Nanobody mutants against a DUF4183 domain protein

The target is a DUF4183 domain-containing protein from Bacillaceae.

Target sequence: MKNQPYIPRKATAHFSQPLIIPIMVNRPESKVISHKEVITTEFFVLSDGIKKVYTERDAIADYGIQRIMNPVSVSYMNLFINGILQPKVNYQVNEGILILLTEDVPEKGCPIILQMIRI

Starting nanobody, numbered sequentially along the chain: EVQLVESGGGLVQPGRSLTLSCAASGFTWNKAAMGWYRQAPGKQRELVAAIYRGETAYADSVKGRFTISRDNAKNSIYLQMNSLRPEDTALYYCARFYWDENNYSYSYWGQGTQVTVSS

A model of the two together, with the target as the first chain:
């Protein structure tokens, strides 16, 4: 019942690809070899000082695979604005879209990073 | 229960226009975000347009040709599609996004309305 998301560690600033964990091999439970594919994406954009609604087309090129995944398919997500973690009440994410819910818009040039992790 | 009912799809010739409608029932709050997605055969579903409190966003492939609008009194959104092209052929879905006090985003999806653009 509790699929409570793991609280992110302070150092989760950069992920580039899924991790495959080698199976330990004193096999006390041979039927349970479980490989969790950890999928990490970051959507990275610079504020223009005006927009609150972002789509995947807004992502800065050259930063790898950038997606705004369907939130129901990820384990947790974090939004950083100028490096500062945002409370969930400040934004909304749906498949392909990020919406900032605050009255203010981040200053032009301010980095906005949505991190999504599936375990 | 929230229901989303799309209408207005059909077969049209290239260069013509079509208006899709999406009526929501069971919920009328004006702070929700709504959008249109489409999925062509053999392709992944993609965001076409979104609207939140009057701010709109569009996929690059439709910008300038499609317009999303919202009628809060009828709890409906519309997609005006002008200058239709064969590549706009897809099943078009209406989606409504909302925020849960403890969770990220949830979405309600309609069943879709088919748009076919061909000679």
């Amino acid at each position: 019942m509790k699929n409570q998301p793991y609280i992110p560690r302070k150092a989760t600033a950069h992920f580039s690809q899924p991790l495959i964990i080698p199976i330990m091999v004193n096999r006390p439970e041979s039927k349970v070899i479980s490989h969790k594919e950890v999928i990490t994406t970051e959507f990275f954009v610079l504020s223009d000082g005006i927009k609150k609604v972002y789509t995947e087309r807004d992502a800065i090129a050259d930063y790898g695979i950038q997606r705004i995944m369907n939130p129901v398919s990820v384990s947790y997500m974090n939004l950083f604005i100028n490096g500062i973690l945002q409370p969930k009440v400040n934004y909304q994410v749906n498949e392909g879209i990020l919406i900032l819910l605050t009255e203010d818009v981040p200053e032009k040039g301010c980095p906005i990073i949505l991190q999504m992790i599936r375990i | 229960e929230v229901q989303l009912v799309e209408s207005g799809g059909g077969l049209v010739q290239p260069g013509r226009s079509l208006t899709l409608s999406c009526a929501a029932s069971g919920f009328t709050w004006n702070k929700a975000a709504m959008g249109w997605y489409r999925q062509a055969p053999g392709k992944q579903r993609e965001l076409v347009a979104a609207i939140y409190r009057g701010e709109t966003a569009y996929a690059d492939s439709v910008k300038g040709r499609f317009t999303i609008s919202r009628d809060n009194a009828k709890n409906s959104i519309y997609l005006q599609m002008n200058s239709l092209r064969p590549e706009d052929t897809a099943l078009y879905y209406c989606a409504r996004f909302y925020w849960d006090e403890n969770n990220y985003s949830y979405s309600y999806w309609g069943q879709g309305t088919q748009v076919t653009v061909s000679s």

None of these binders has been made or tested; every structure and binding effect is a prediction.

The first mutant is Ala57Ile/Trp99Tyr/Ser105Lys. In the binder's CDR2 loop, Ala57 grazes target Val53 and Thr55. In CDR3, Trp99 brushes target Tyr91 and Gln92, while Ser105 hydrogen-bonds to the target backbone at Val93. Gain, loss or no change? A large predicted loss, so the starting design remains the running best. No reliable complex emerges, and no single mutation can be blamed.

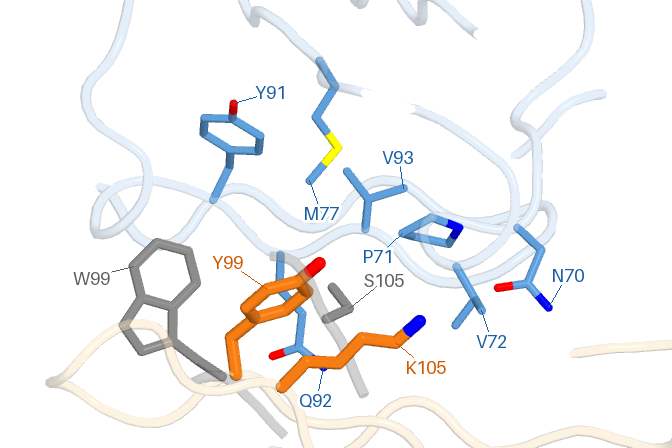
Trp99Tyr and Ser105Lys, with old side chains gray, new ones orange and target residues, including Tyr91, Gln92 and Val93, blue. The close-ups each come from a single predicted structure, whose polar contacts are dashed; the text goes by what most predictions agree on, which may be fewer bonds.

Tyr104Met changes a CDR3 residue with no lasting target contact. True or false: mutant and running best bind about equally? True, by prediction. Methionine finds no steady partner either, and ties are not carried forward.

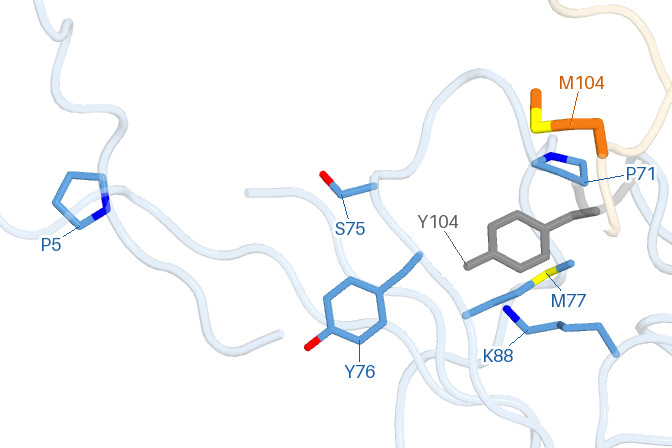
Tyr104Met, with target Pro71, Met77 and Lys88.

Phe97Tyr adds a hydroxyl to a CDR3 ring resting against target Asn94. Is that likely to hurt? Yes, predicted binding weakens. The mutant cannot be placed with confidence; perhaps the hydroxyl lacks room or a hydrogen-bond partner.

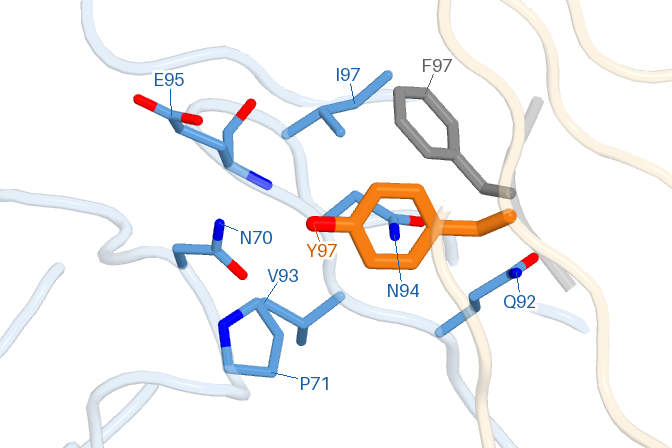
Phe97Tyr laid onto the earlier pose, with target Gln92, Asn94 and Ile97.

Tyr58Gln replaces a CDR2 ring that just reaches target Arg57. What does it do to affinity? It leaves the computed affinity about the same. Glutamine touches that arginine just as lightly, suggesting a peripheral position.

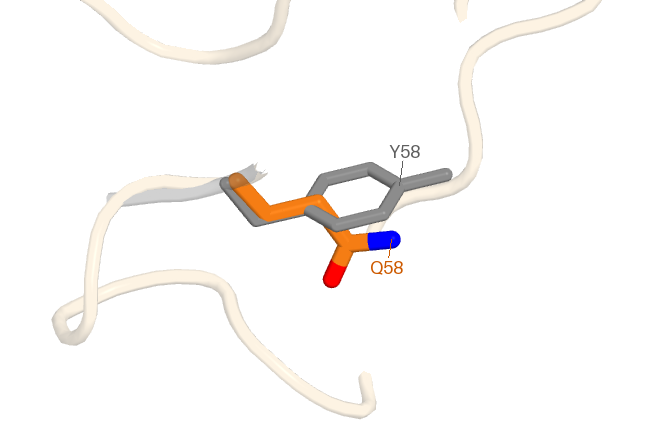
Tyr58Gln, with the old binder laid onto the new pose.

Consider Tyr52His/Tyr98Pro/Ser105Tyr. Binder Tyr52, in CDR2, lies against target Val53, Ile99 and Leu101; in CDR3, Tyr98 skims target Gln92 and Ser105 bonds to target Val93. How does this mutant stack up against the running best? Far behind on predicted binding, with no dependable pose. Lost hydrophobic packing, a backbone constrained by proline or crowding at 105 could each contribute.

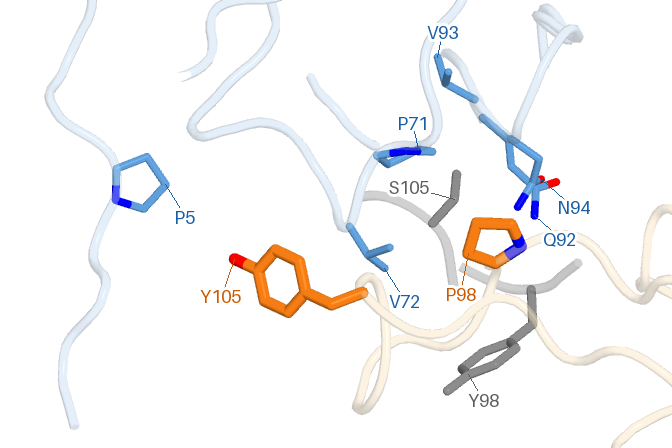
Ser105Tyr and Tyr98Pro laid onto the earlier pose, with target Pro71, Gln92 and Val93.

Ser105Met alone removes the binder hydroxyl that bonds to the backbone of target Val93. What happens to binding? It is predicted to fall sharply, and no convincing complex forms. Methionine cannot donate that hydrogen bond and is probably too long for the space.

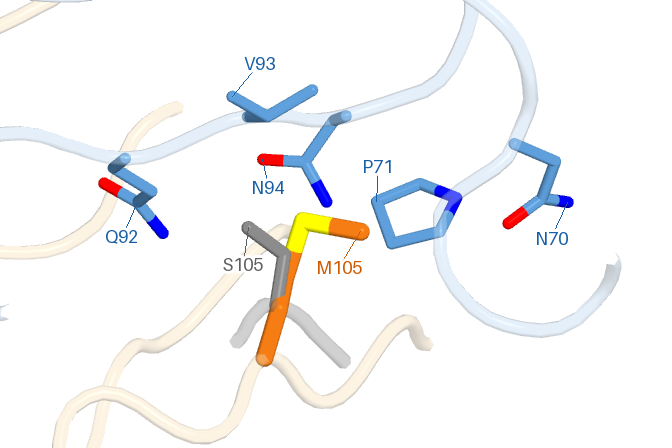
Ser105Met laid onto the earlier pose, with target Pro71 and Val93.

Ser105Trp offers the same target backbone an indole, which can donate a hydrogen bond. Gain, loss or no change? A large predicted loss, without a settled pose. Having a donor is apparently insufficient when it comes on so bulky a ring.

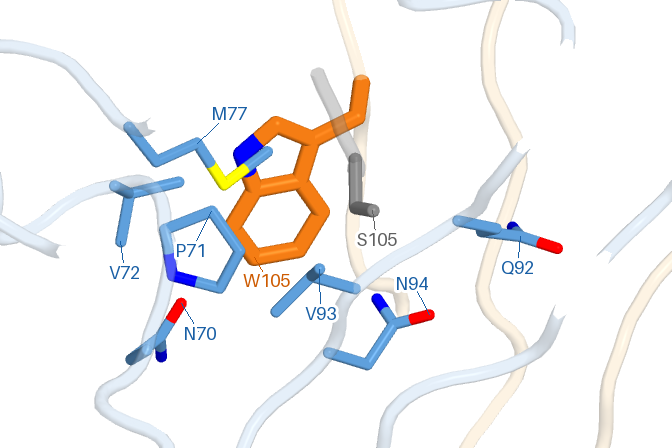
Ser105Trp laid onto the earlier pose, with target Pro71, Met77 and Val93.

Trp29Asp puts an acid in CDR1, where tryptophan has no steady target contact. True or false: binding stays about equal? False; the mutant is predicted to bind better and becomes the running best. Asp29 has no steady contact either. Binder Phe97 gains packing against target Ile99, but the contacts do not explain how that follows.

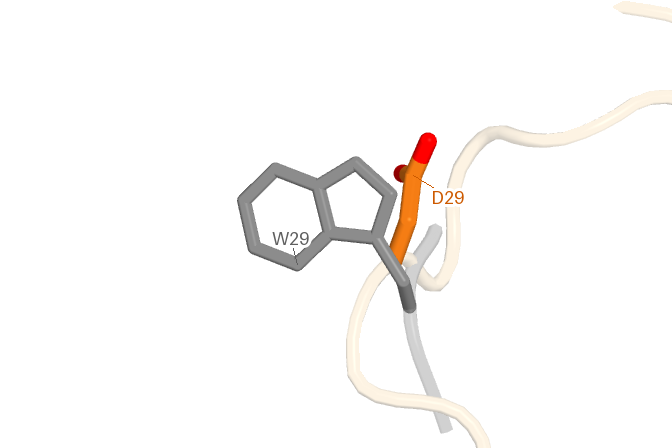
Trp29Asp, with no target residue near enough to draw.

Ser107Phe replaces a CDR3 serine that hydrogen-bonds to target Asn94. Should we expect harm? Yes, modelled binding is far worse, and the pose becomes uncertain. Phenylalanine cannot make that bond, and its ring may crowd the asparagine.

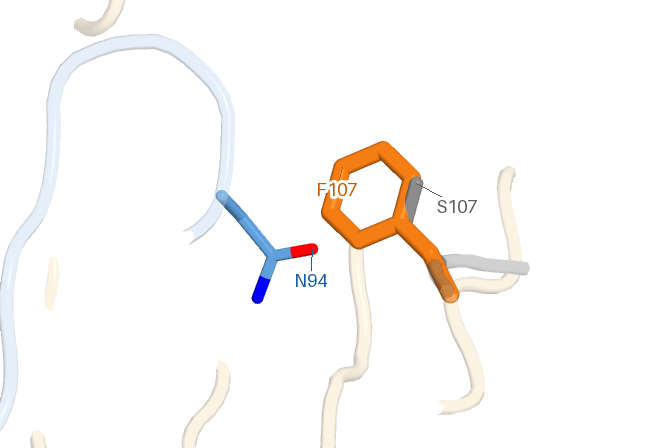
Ser107Phe, with target Asn94.

Phe97His alters the binder ring that now lies against target Gln92, Asn94, Ile97 and Ile99. What does it do to affinity? Little, by prediction, so phenylalanine stays. Histidine keeps only the packing against Asn94, and binder Tyr98, Trp99 and Ser107 lose contacts. Gains elsewhere may compensate: binder Ala50 meets target Ile97, and binder Asn103 bonds to the target backbone at Lys88 and Tyr91.

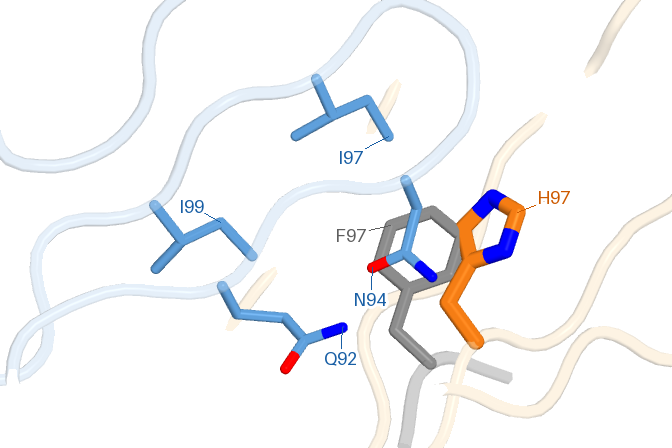
Phe97His, with target Gln92, Asn94, Ile97 and Ile99.

Phe97Gln takes the ring away from that same target patch. Where does this mutant stand against the running best? Far behind in the prediction, with no trustworthy pose. Since histidine is tolerated and tyrosine is not, the site seems to prefer a flat ring no longer than phenylalanine's.

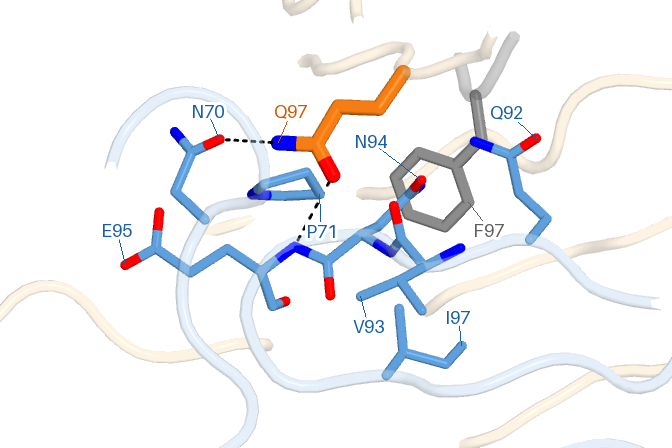
Phe97Gln, with target Gln92, Asn94 and Ile97.

Tyr58Gln returns, now alongside Asp29, with the binder's tyrosine grazing target Thr55 and Arg57. What happens to binding? It is expected to stay put, and tyrosine is retained. Glutamine keeps both light touches. Binder Phe97 loses its packing against target Ile97 and Ile99, and binder Tyr98 its backbone bond to target Gln92, at no evident cost.

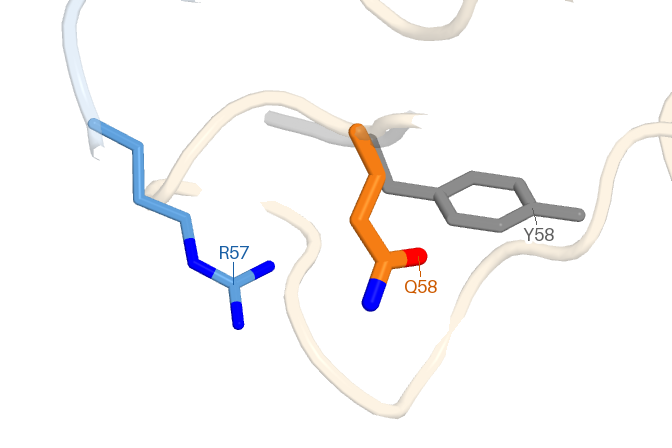
Tyr58Gln, with target Arg57.

Ser105Ile replaces a serine that now nestles against target Pro71 and Val93 while bonding to the latter's backbone. Gain, loss or no change? A large computed loss, with no reliable placement. Although those neighbors are hydrophobic, a branched hydrocarbon probably fits poorly, and it forfeits the hydrogen bond.

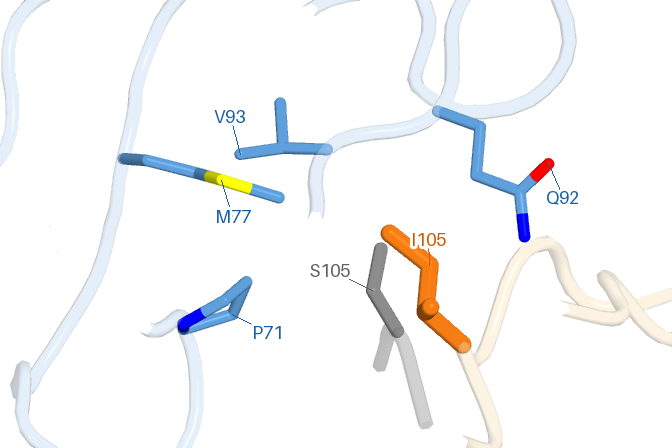
Ser105Ile laid onto the earlier pose, with target Pro71 and Val93.

Glu55Thr shortens a CDR2 residue that lies along target Lys51, Lys52 and Val53, hydrogen-bonding to the backbone of the last two. True or false: the mutant binds about as well as the running best? False; predicted binding is far worse, with no clear pose. Threonine probably cannot reach that backbone, and it lacks a negative charge to complement the lysines.

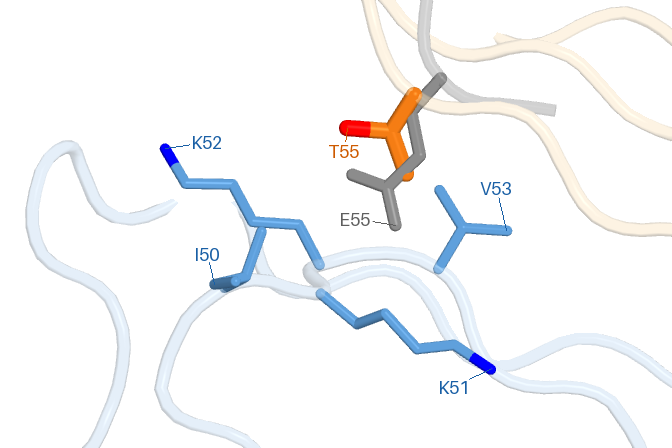
Glu55Thr, with target Lys51, Lys52 and Val53.

Ser107Thr adds a methyl group to the binder serine bonded to target Asn94. Is it likely to hurt? No, predicted binding holds level, and serine stays. Threonine keeps the bond, suggesting that this position tolerates a little bulk if the hydroxyl survives.

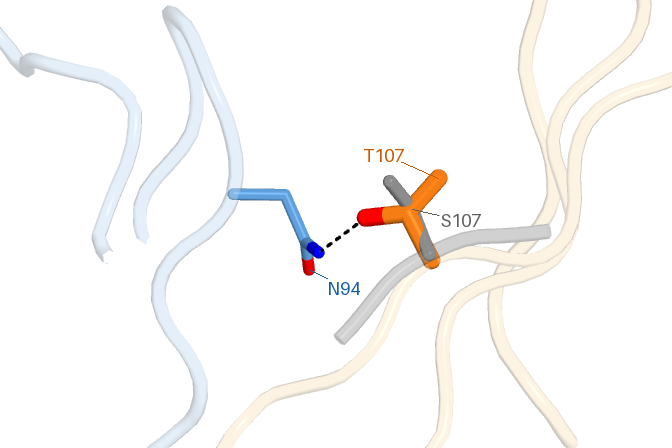
Ser107Thr, with target Asn94.

Trp99Lys exchanges a CDR3 ring, now resting on target Val89, for a flexible, positively charged chain. What does it do to affinity? It raises predicted affinity greatly, making this the running best. Lys99 hydrogen-bonds to the target backbone at Lys88 and Tyr91 and lies against Gln92. Binder Asn103 also meets target Val89, and the backbone of binder Tyr106 bonds to target Asn94. Lysine's amine plausibly reaches carbonyls that an aromatic ring serves poorly.

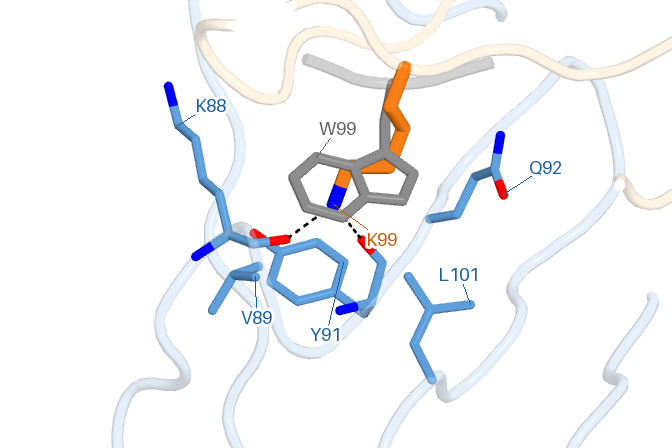
Trp99Lys, with target Lys88, Val89, Tyr91 and Gln92.

Ala57Tyr enlarges the CDR2 alanine that skims target Val53 and Thr55. How does it compare with the running best? Far behind on modelled binding. Tyrosine packs against target Val53, but binder Glu55 loses its packing with target Lys51 and Lys52 and its bond to the Lys52 backbone. The ring seems to displace a more valuable neighbor.

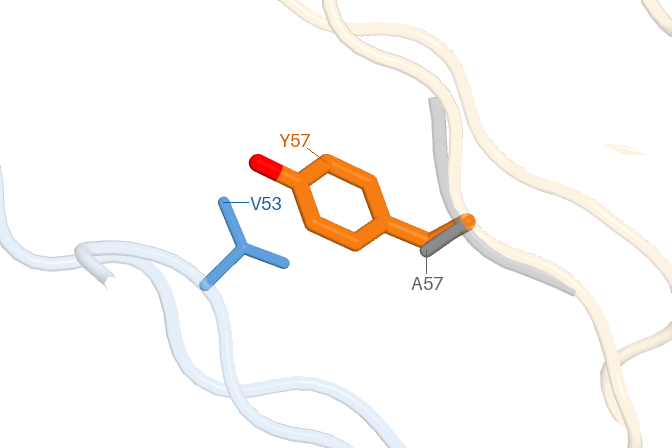
Ala57Tyr beside target Val53, with the old binder laid onto the new pose.

Tyr98Glu/Asn103Asp/Tyr104Asn makes CDR3 more acidic. Binder Tyr98 brushes target Gln92, binder Asn103 rests on target Lys88 and Val89, and binder Tyr104 grazes that lysine. What happens to binding? It is predicted to rise, and the mutant becomes the running best. The Glu98 backbone bonds to target Gln92, Asp103 keeps the packing, and both Asn104 and the backbone of binder Asn102 bond to target Lys88. Binder Ser105 gains packing against target Val93. Polar partners and negative charge around the lysine may help, though no mutation can take the credit alone.

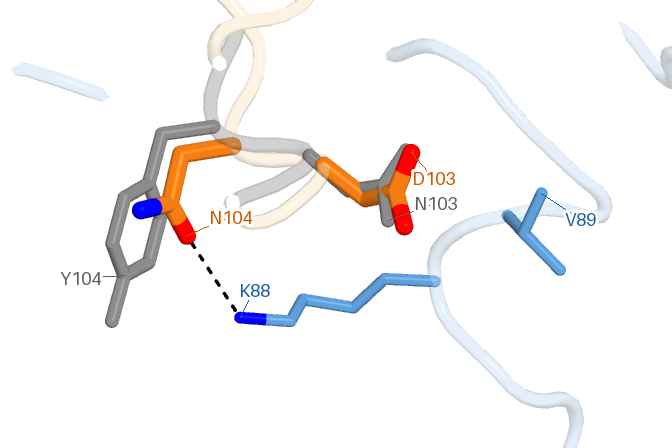
Asn103Asp and Tyr104Asn, with target Lys88 and Val89.

Glu98Asp/Asp103Gly/Ser105Asn changes the binder residues that meet, respectively, target Gln92, target Lys88 and Val89, and target Pro71 and Val93. Gain, loss or no change? A predicted loss, so none is kept. Asp98 retains its backbone bond, while Gly103 hardly reaches its partners. Asn105 still bonds to target Val93 but shifts its packing to Gln92, bonding there too. Binder Lys99 gains packing, yet binder Asn102, Tyr106 and Ser107 lose hydrogen bonds. Glycine's flexibility or asparagine's size may shift the loop.

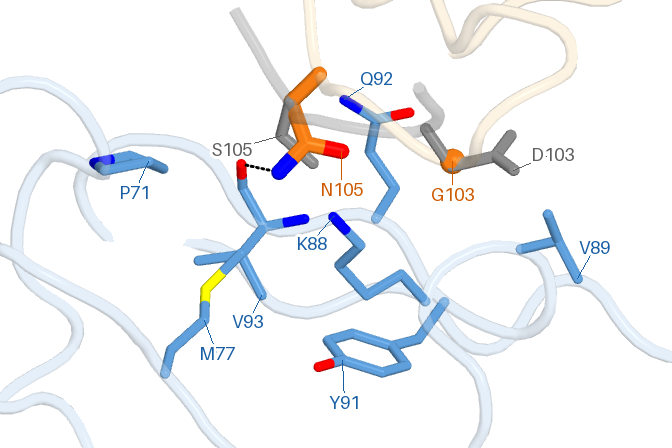
Ser105Asn and Asp103Gly, with target Lys88, Val89, Gln92 and Val93.

The best design overall carries Trp29Asp/Tyr98Glu/Trp99Lys/Asn103Asp/Tyr104Asn. It is predicted to bind far better than the start, with a confidently modelled interface.

Its sequence: EVQLVESGGGLVQPGRSLTLSCAASGFTDNKAAMGWYRQAPGKQRELVAAIYRGETAYADSVKGRFTISRDNAKNSIYLQMNSLRPEDTALYYCARFEKDENDNSYSYWGQGTQVTVSS

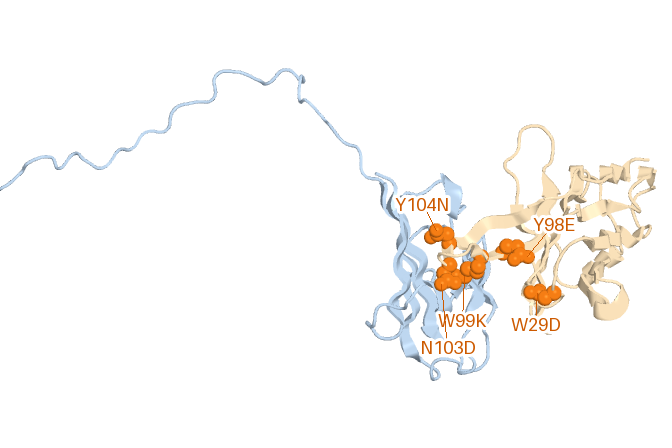
The final complex, with the target pale blue, the binder pale orange and side chains that differ from the start as orange spheres.

What, then, does this target want? The predictions favor binder side chains that hydrogen-bond to its backbone: a long acid at 55, lysine at 99 and a small serine at 105. They also favor a small hydroxyl-bearing residue at 107 and phenylalanine or histidine at 97, both meeting target Asn94. Binder Glu98, Asp103 and Asn104 help as a group, and Asp29 helps for unclear reasons.

The model also keeps binder Tyr52 on a hydrophobic patch, framework Tyr37 and Arg45 at target Glu95, framework Leu47 on target Thr55 and Ile97, and framework Asp60 in a salt bridge with target Arg57, though none is probed alone. The predictions argue against bulk at binder positions 57, 105 and 107, threonine in place of Glu55, and tyrosine or glutamine at 97.